# Side-chain requirements of a minibinder against an actinomycete glyoxalase-family protein

The surface covered by the binder was formed mostly by two stretches of the target, a glyoxalase/bleomycin resistance protein/dioxygenase from Actinomycetes. One was a loop in which aromatic rings lay among acidic side chains, with arginines close by. The other was a short strand running into a loop that carried a glutamate. The binder, a protein of 68 residues, met this surface mainly through its first helix. All structures and outcomes described here were predicted by computation, and none came from an experiment.

Target sequence: MTTLKRISLGVRDDRRAGEFWRQALGYVRRPPRFEGDDWIVLEPRAGEPGAAIAMDVSESPVQEFPRVHFDLDAGDRDLDEEVERLMALGARRVDWPHYPDPPPRGGLPYVVLADPEGNRFCVEGHRSGDGSHRAGTVGRETGSREPSDGS

Starting binder sequence: MTRLILTVKIPQEDYYDGFMTAKNRASRIKIRLKATGLYYASSVIEPIFTDDGNVIFKITIDIKLKEQ

Predicted starting complex, target first:
């Protein structure tokens, strides 16, 4: 049975992108394994779950509508505060016309961002004062998919 | 036409990591050259297994000035 070992993210500036994702996810950079090992591989902290993310220096252009993107969970933090943190690290907002209106019942709001490379990703979470919070995430089914996948 | 040759030497058990290091190094150089608008650039990576239990990735980058 195969498992997801590592995600290779295409980037043009691997030092910049690596530092963004290290801080965004609270990951640690894998130490060099041999002289000259400058391949940036980011791993969860010891004992924490998650797949490693490696910087793959790529000549291919960034995709405006990628076939694969990350969905990040703001967890216990306010969604807008987490978005501000990510923007301070170098993320940028994306002009996204497909946000649901009204927000789906039982689902979380989300924000589309781009990393410093332009690679788009989503952040899900609750917002203080809008009625969504952790108690509202219980029972979220697979049918409440993000509109970006179907739009 | 210019040819640049670089090497990365690693233990054979770290083959994939060594390949990624070599590939990323070649990619960074090609990206920088192409960003000038002046060059075509291509690369080849060749593994060479050595008797000491290592592999040497030979990176060959061919650089050609674009016609004006």
């Amino acid at each position: 049975m195969t498992t997801l070992k590592r995600i290779s993210l295409g980037v043009r500036d691997d030092r910049r992108a690596g530092e963004f994702w290290r801080q965004a996810l609270g990951y640690v950079r894998r130490p060099p394994r041999f002289e000259g090992d400058d391949w940036i591989v980011l791993e969860p902290r010891a004992g924490e779950p998650g797949a490693a993310i490696a910087m793959d220096v790529s000549e291919s252009p960034v995709q405006e509508f990628p076939r694969v993107h990350f969905d990040l969970d703001a967890g216990d933090r306010d969604l807008d505060e987490e978005v501000e943190r990510l923007m301070a690290l170098g993320a940028r907002r994306v002009d996204w016309p497909h946000y649901p209106d009204p927000p789906p019942r039982g689902g979380l709001p989300y924000v589309v961002l781009a990393d410093p490379e332009g690679n788009r990703f989503c952040v899900e979470g609750h917002r203080s004062g809008d009625g969504s919070h952790r108690a509202g995430t219980v029972g979220r089914e697979t049918g409440s998919r993000e509109p970006s996948d179907g739009s | 036409m210019t040819r640049l040759i670089l090497t990365v030497k690693i233990p054979q058990e770290d083959y994939y990591d060594g390949f990624m290091t070599a590939k990323n190094r070649a990619s960074r150089i090609k990206i920088r050259l192409k960003a000038t608008g002046l060059y075509y650039a291509s690369s080849v990576i060749e593994p060479i297994f050595t008797d000491d239990g290592n592999v040497i990735f030979k990176i060959t980058i061919d650089i050609k000035l674009k016609e004006q």

Each variant made a single change to the best design so far, called the incumbent, and was compared with it. Changes always refer to binder residues.

## Helix 1 along the target's strand

The first change, I31->F, was predicted to be damaging. In the starting design, this isoleucine in helix 1 rested against the target's R12 and E59. With phenylalanine there, the binder could not be placed on the target with confidence. A rigid aromatic ring may have been too bulky for the space, although no reliable contacts were available to test that idea.

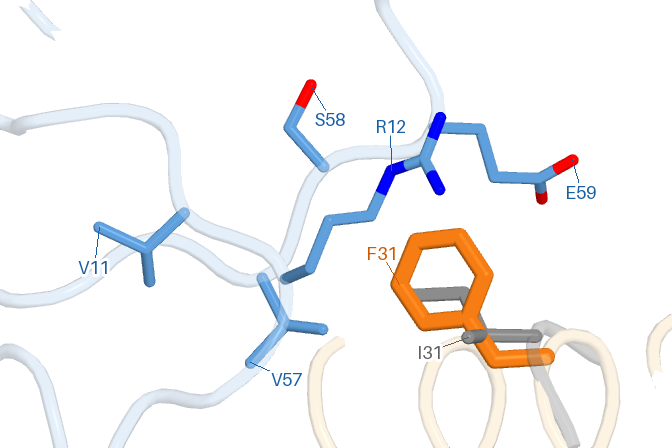
The I31->F change near target R12, V57, S58 and E59, with the old side chain in gray, the new one in orange and target residues in blue. These views use one predicted model apiece and draw its polar contacts as dashes; the text counts only contacts that most of the models share.

N24->S was also predicted to be damaging. The asparagine had hydrogen-bonded to the backbone of target M55 and V57 while lying against V57. Serine still touched V57 but lost the hydrogen bonds, and the binder's R28 lost its own contact with V57. The shorter side chain probably could not reach the backbone groups that the amide had engaged.

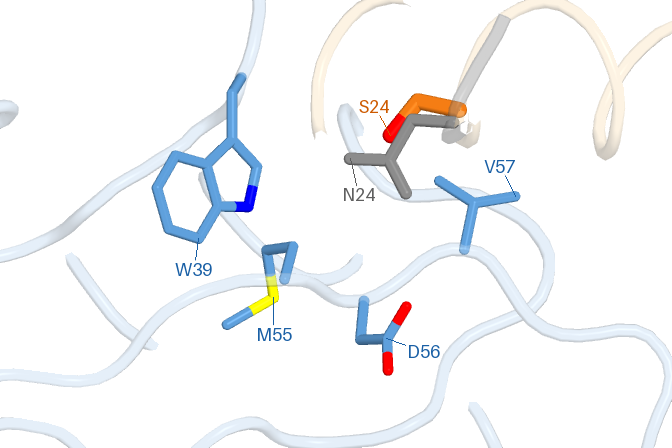
N24->S, shown with target W39, M55, D56 and V57.

One helical turn further on, R28->M was predicted to be damaging. Arginine had formed salt bridges with target D14 and D38 and had leaned on V57. Methionine preserved only the V57 contact, which suggested that a long nonpolar chain was insufficient and that the positive charge mattered.

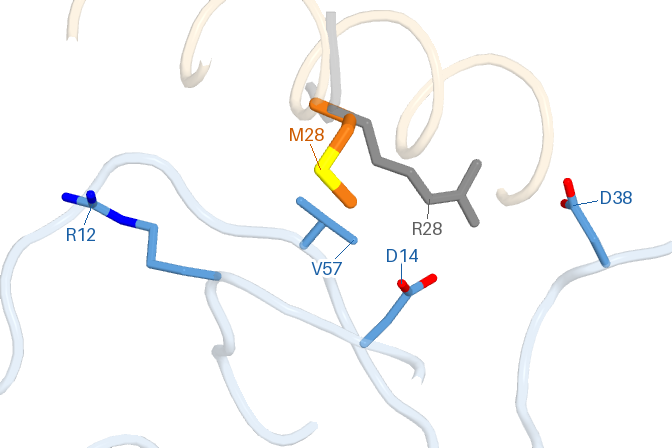
R28->M beside target R12, D14, D38 and V57.

The prediction for M20->A was again a damaging one. Methionine had extended from helix 1 to both W39 and D56 of the target, whereas alanine touched W39 alone. A methyl group presumably filled too little of the space beside the tryptophan.

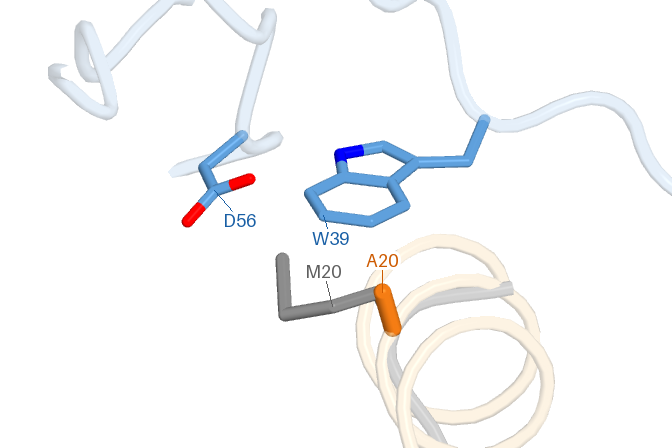
M20->A with target W39 and D56.

I31->D was predicted to be severely damaging. As with phenylalanine, no trustworthy binding geometry emerged to replace the isoleucine's contacts with target R12 and E59. Aspartate removed nonpolar surface and may have been repelled by E59, despite the nearby arginine. Together, the variants at this position pointed to a preference for a medium-sized aliphatic side chain. The starting design remained the incumbent.

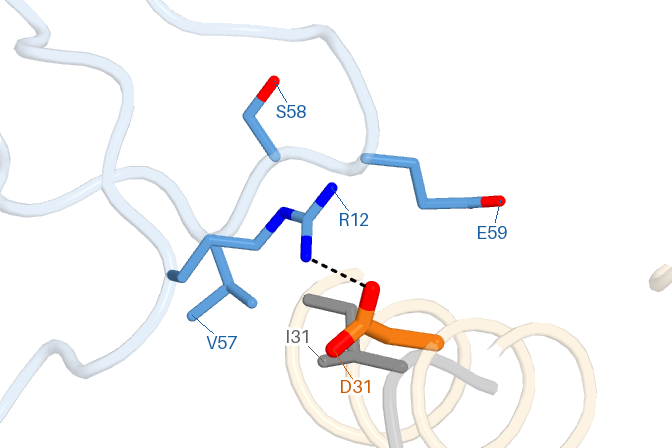
I31->D among target R12, V57, S58 and E59.

## The region of target E59 and other binder positions

K34->H was predicted to be tolerated, performing about as well as the incumbent. The lysine, further along helix 1, had made a salt bridge with target E59, and histidine offered a hydrogen bond instead. The binder's K30 also ceased to lie closely against E59. Neither difference appeared to matter much, and as with every change that merely matched the incumbent, it was not carried forward.

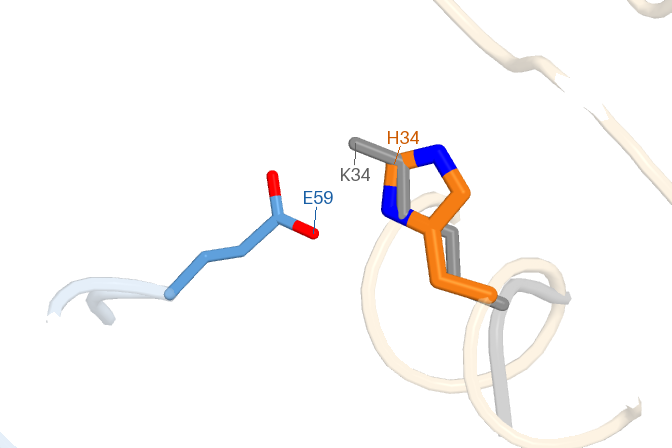
K34->H opposite target E59.

In the binder's second strand, T50->D was likewise predicted to be tolerated. Neither threonine nor aspartate made a persistent contact with the target, so the added negative charge probably lay too far away to affect the interface.

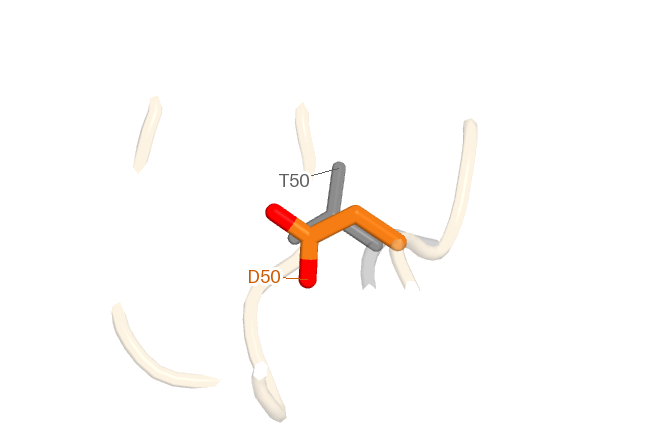
T50->D, with no target residue near enough to be drawn.

N24->Y was predicted to be damaging. Tyrosine spread across target W39, D56 and V57, but gave up the asparagine's hydrogen bonds to the backbone of M55 and V57. The binder's K23 lost its hydrogen bond to the V57 backbone too. Since a smaller and a larger replacement had each removed the asparagine's bonds and each fared worse, the position seemed to depend on precise polar pairing more than on covered surface.

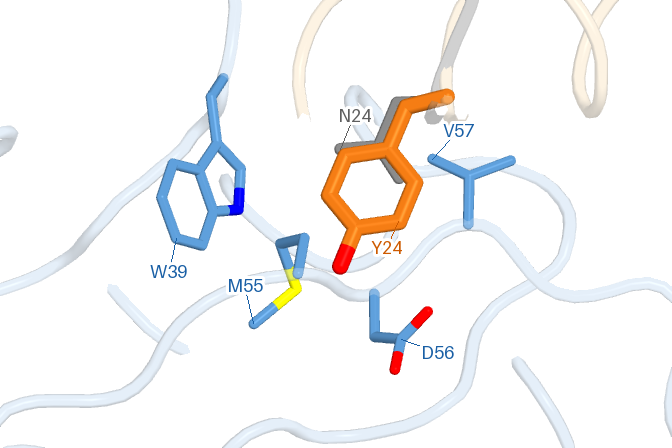
N24->Y against target W39, M55, D56 and V57.

A damaging effect was predicted for K30->P. Lysine had lain along target E59 and formed a salt bridge with it, while proline kept no lasting contact with the target. Proline also lacks the backbone amide hydrogen needed within a helix, so distortion of helix 1 may have contributed.

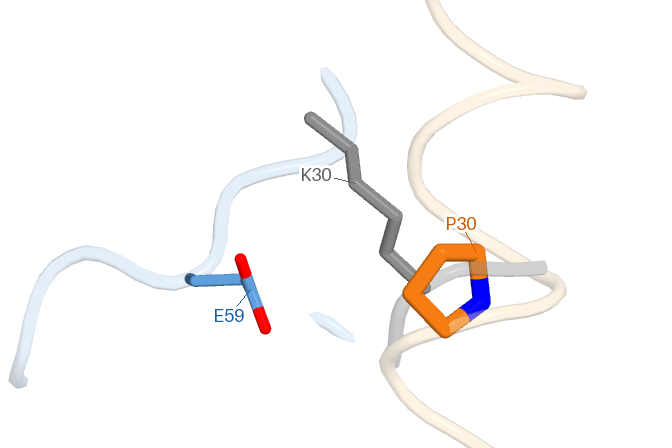
K30->P near target E59.

K34->L, by contrast, was predicted to be tolerated. Leucine replaced the salt bridge to target E59 with a nonpolar contact against the same residue, and the binder's I31 gained a contact with target S58. Either this extra packing compensated for the charge, or the salt bridge had contributed little.

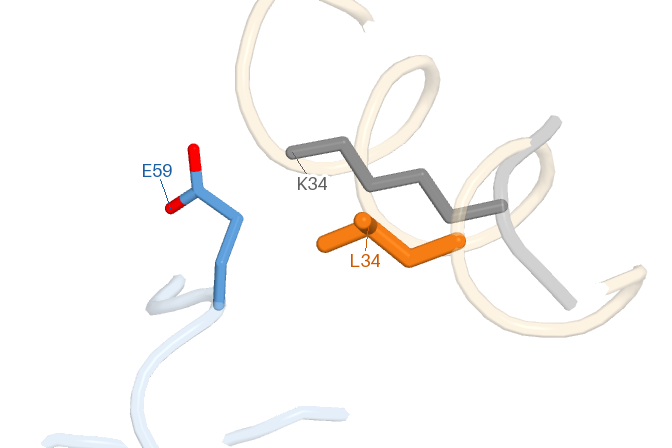
K34->L alongside target E59.

K30->N was predicted to be tolerated as well. Asparagine hydrogen-bonded to target E59 in place of the lysine's salt bridge and close packing. A positive charge therefore seemed dispensable here, and the cost of proline was more plausibly due to losing the contact altogether or disturbing the helix.

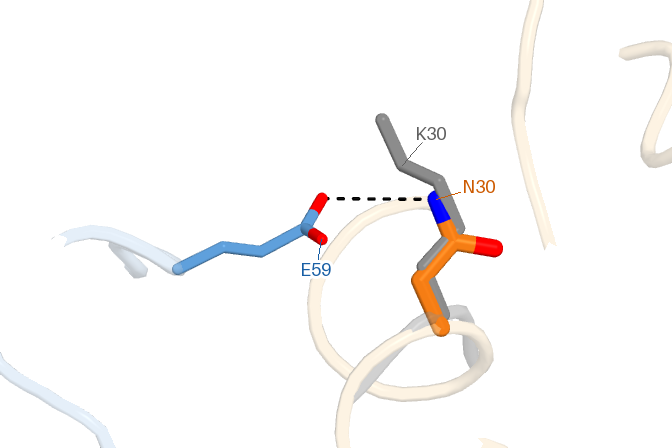
K30->N facing target E59.

## The target's aromatic and acidic loop and its surroundings

T21->N was predicted to be strongly advantageous. The threonine in helix 1 had only grazed target F34 and the stretch from G36 to W39. Asparagine settled against F34 and D37, and hydrogen-bonded to D37 and to the backbone of D38. Its amide reaches further than the threonine hydroxyl and can both donate and accept hydrogen bonds, which probably allowed it to engage a loop that had been just out of range. This variant became the incumbent, and N21 was retained from then on.

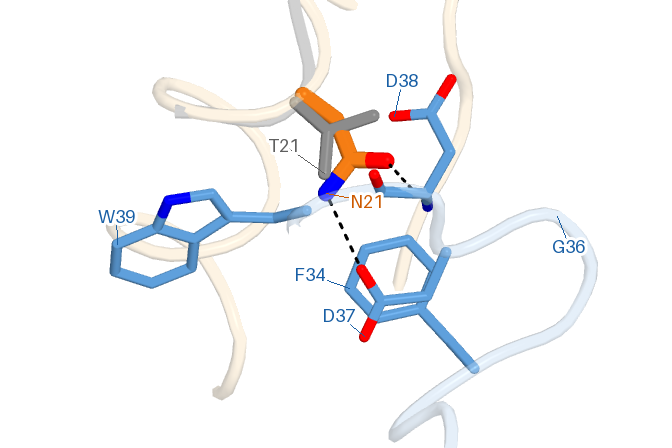
T21->N with target F34, G36, D37, D38 and W39.

On this new background, Y16->F was predicted to be tolerated. Both rings lay against target W39 from helix 1, implying that the aromatic surface supplied the contact and that the tyrosine hydroxyl added little.

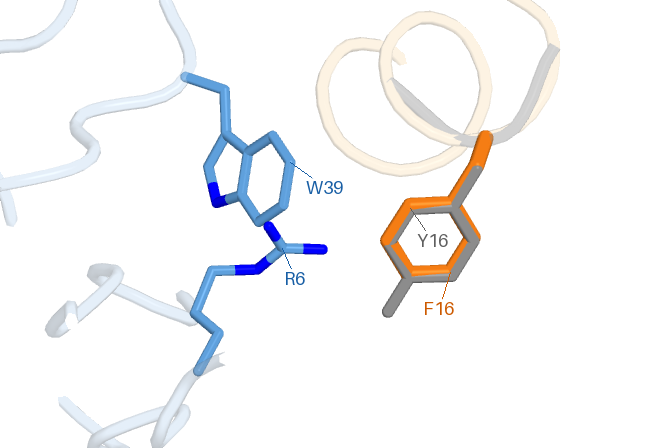
Y16->F next to target R6 and W39.

Even the charge reversal K34->E was predicted to be tolerated. The salt bridge disappeared and the glutamate made only marginal contact with target E59, while the binder's S27 gained a hydrogen bond to that residue. With histidine, leucine and glutamate all accepted, binder position 34 appeared to be a permissive edge of the interface.

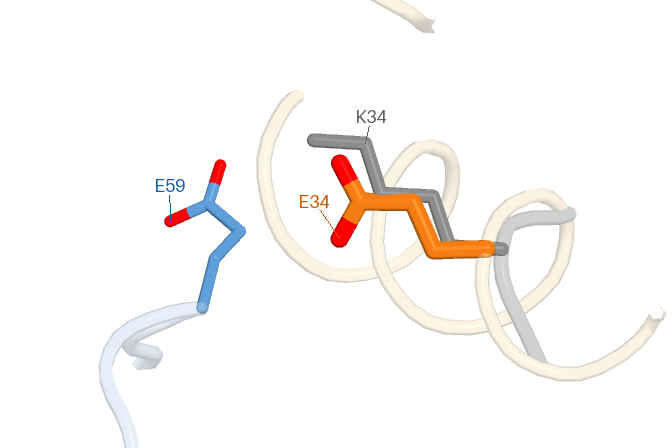
K34->E and target E59.

R25->M was predicted to be damaging. From helix 1, the arginine had hydrogen-bonded to the backbone of target G36 and formed a salt bridge with D38. Methionine could do neither and made no sustained contact with the target. As at binder position 28, the acidic loop seemed to need the arginine's charged tip, and length alone did not substitute.

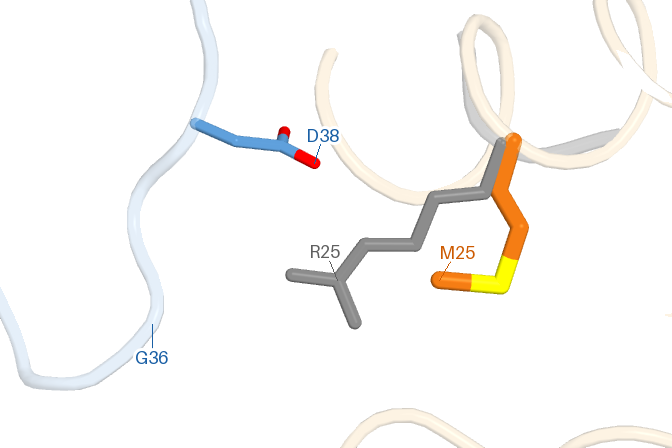
R25->M by target G36 and D38.

M20->F was also predicted to be damaging. In the current incumbent, methionine contacted target W39 but no longer D56, and phenylalanine likewise contacted W39, so the contacts did not explain the loss. Given the earlier result with alanine, one possibility was that the site needed a side chain both substantial and flexible.

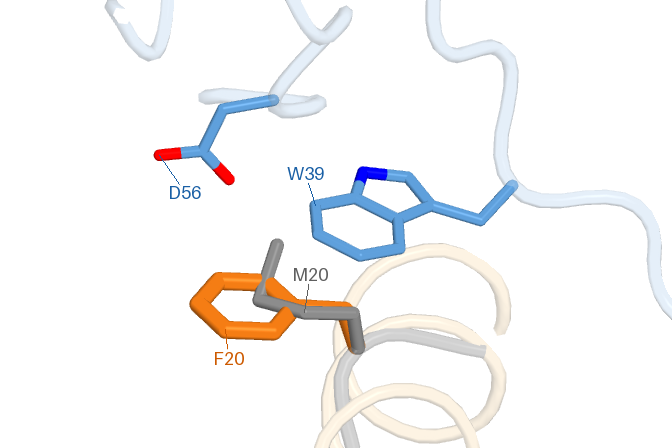
M20->F close to target W39 and D56.

For I10->A, in the binder's first strand, the prediction was advantageous. Alanine kept the isoleucine's contact with target F34, and the neighbouring binder residue P11 now touched that ring too. The binder's M20 regained its contact with target D56, while the binder's D17 lost contact with F34. The smaller side chain may have let the binder settle more comfortably around the phenylalanine. This variant became the incumbent, carrying both A10 and N21.

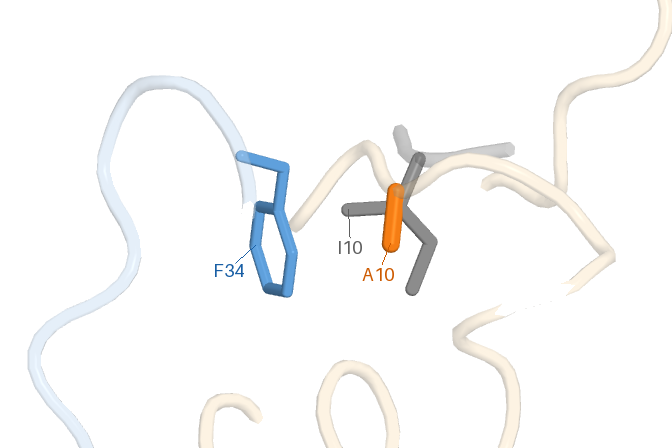
I10->A against target F34.

R28->P was predicted to be damaging. Proline still touched target V57 but lost the salt bridges to target D14 and D38. The binder's N21 gained a hydrogen bond to the backbone of W39 and lost its contact with F34. Helix distortion may have played a part, but the missing charge was common to this variant and the methionine one, making it the simpler explanation.

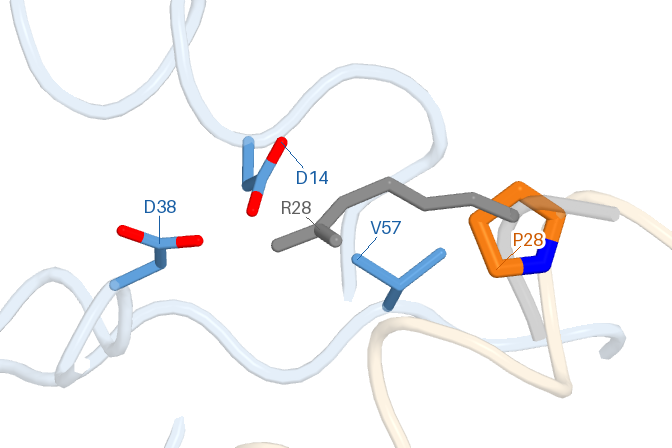
R28->P with target D14, D38 and V57.

## The interface as a whole

The best design overall combined T21->N and I10->A. It was predicted to be strongly advantageous relative to the starting design, and its interface was modelled with confidence.

Final binder sequence: MTRLILTVKAPQEDYYDGFMNAKNRASRIKIRLKATGLYYASSVIEPIFTDDGNVIFKITIDIKLKEQ

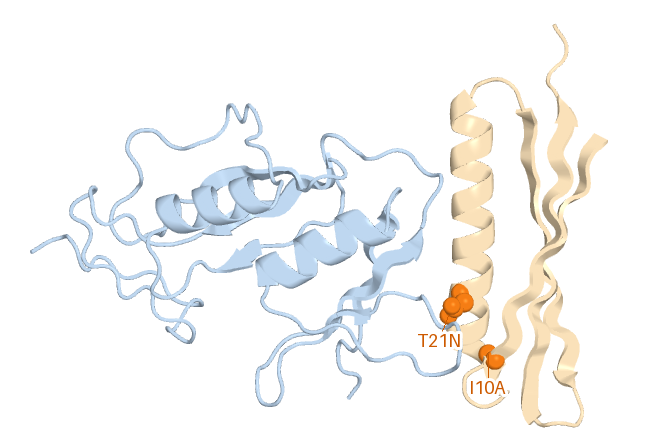
The whole final complex, with the target in pale blue, the binder in pale orange and the side chains that differ from the start as orange spheres.

The predictions favored a binder whose polar side chains matched the target's acidic groups and exposed backbone. Asparagine suited binder position 21, against target D37 and D38, and position 24, against the backbone of target M55 and V57. Arginine was favored at position 25, facing target G36 and D38, and at position 28, between target D14 and D38. Among the nonpolar contacts, the preferences were for a small residue at position 10 beside target F34, methionine at position 20 beside W39, and isoleucine at position 31 between R12 and E59.

Either tyrosine or phenylalanine served at binder position 16, lysine or asparagine served at position 30, and positions 34 and 50 accepted every replacement tried. The binder's D14, D17, K23 and S27 also made polar contacts, but were never varied, so their importance remained untested. The predictions argued against aromatic rings at positions 20, 24 and 31, shortened side chains at 20 and 24, removal of the charge at 25 or 28, proline within helix 1, and above all aspartate at position 31.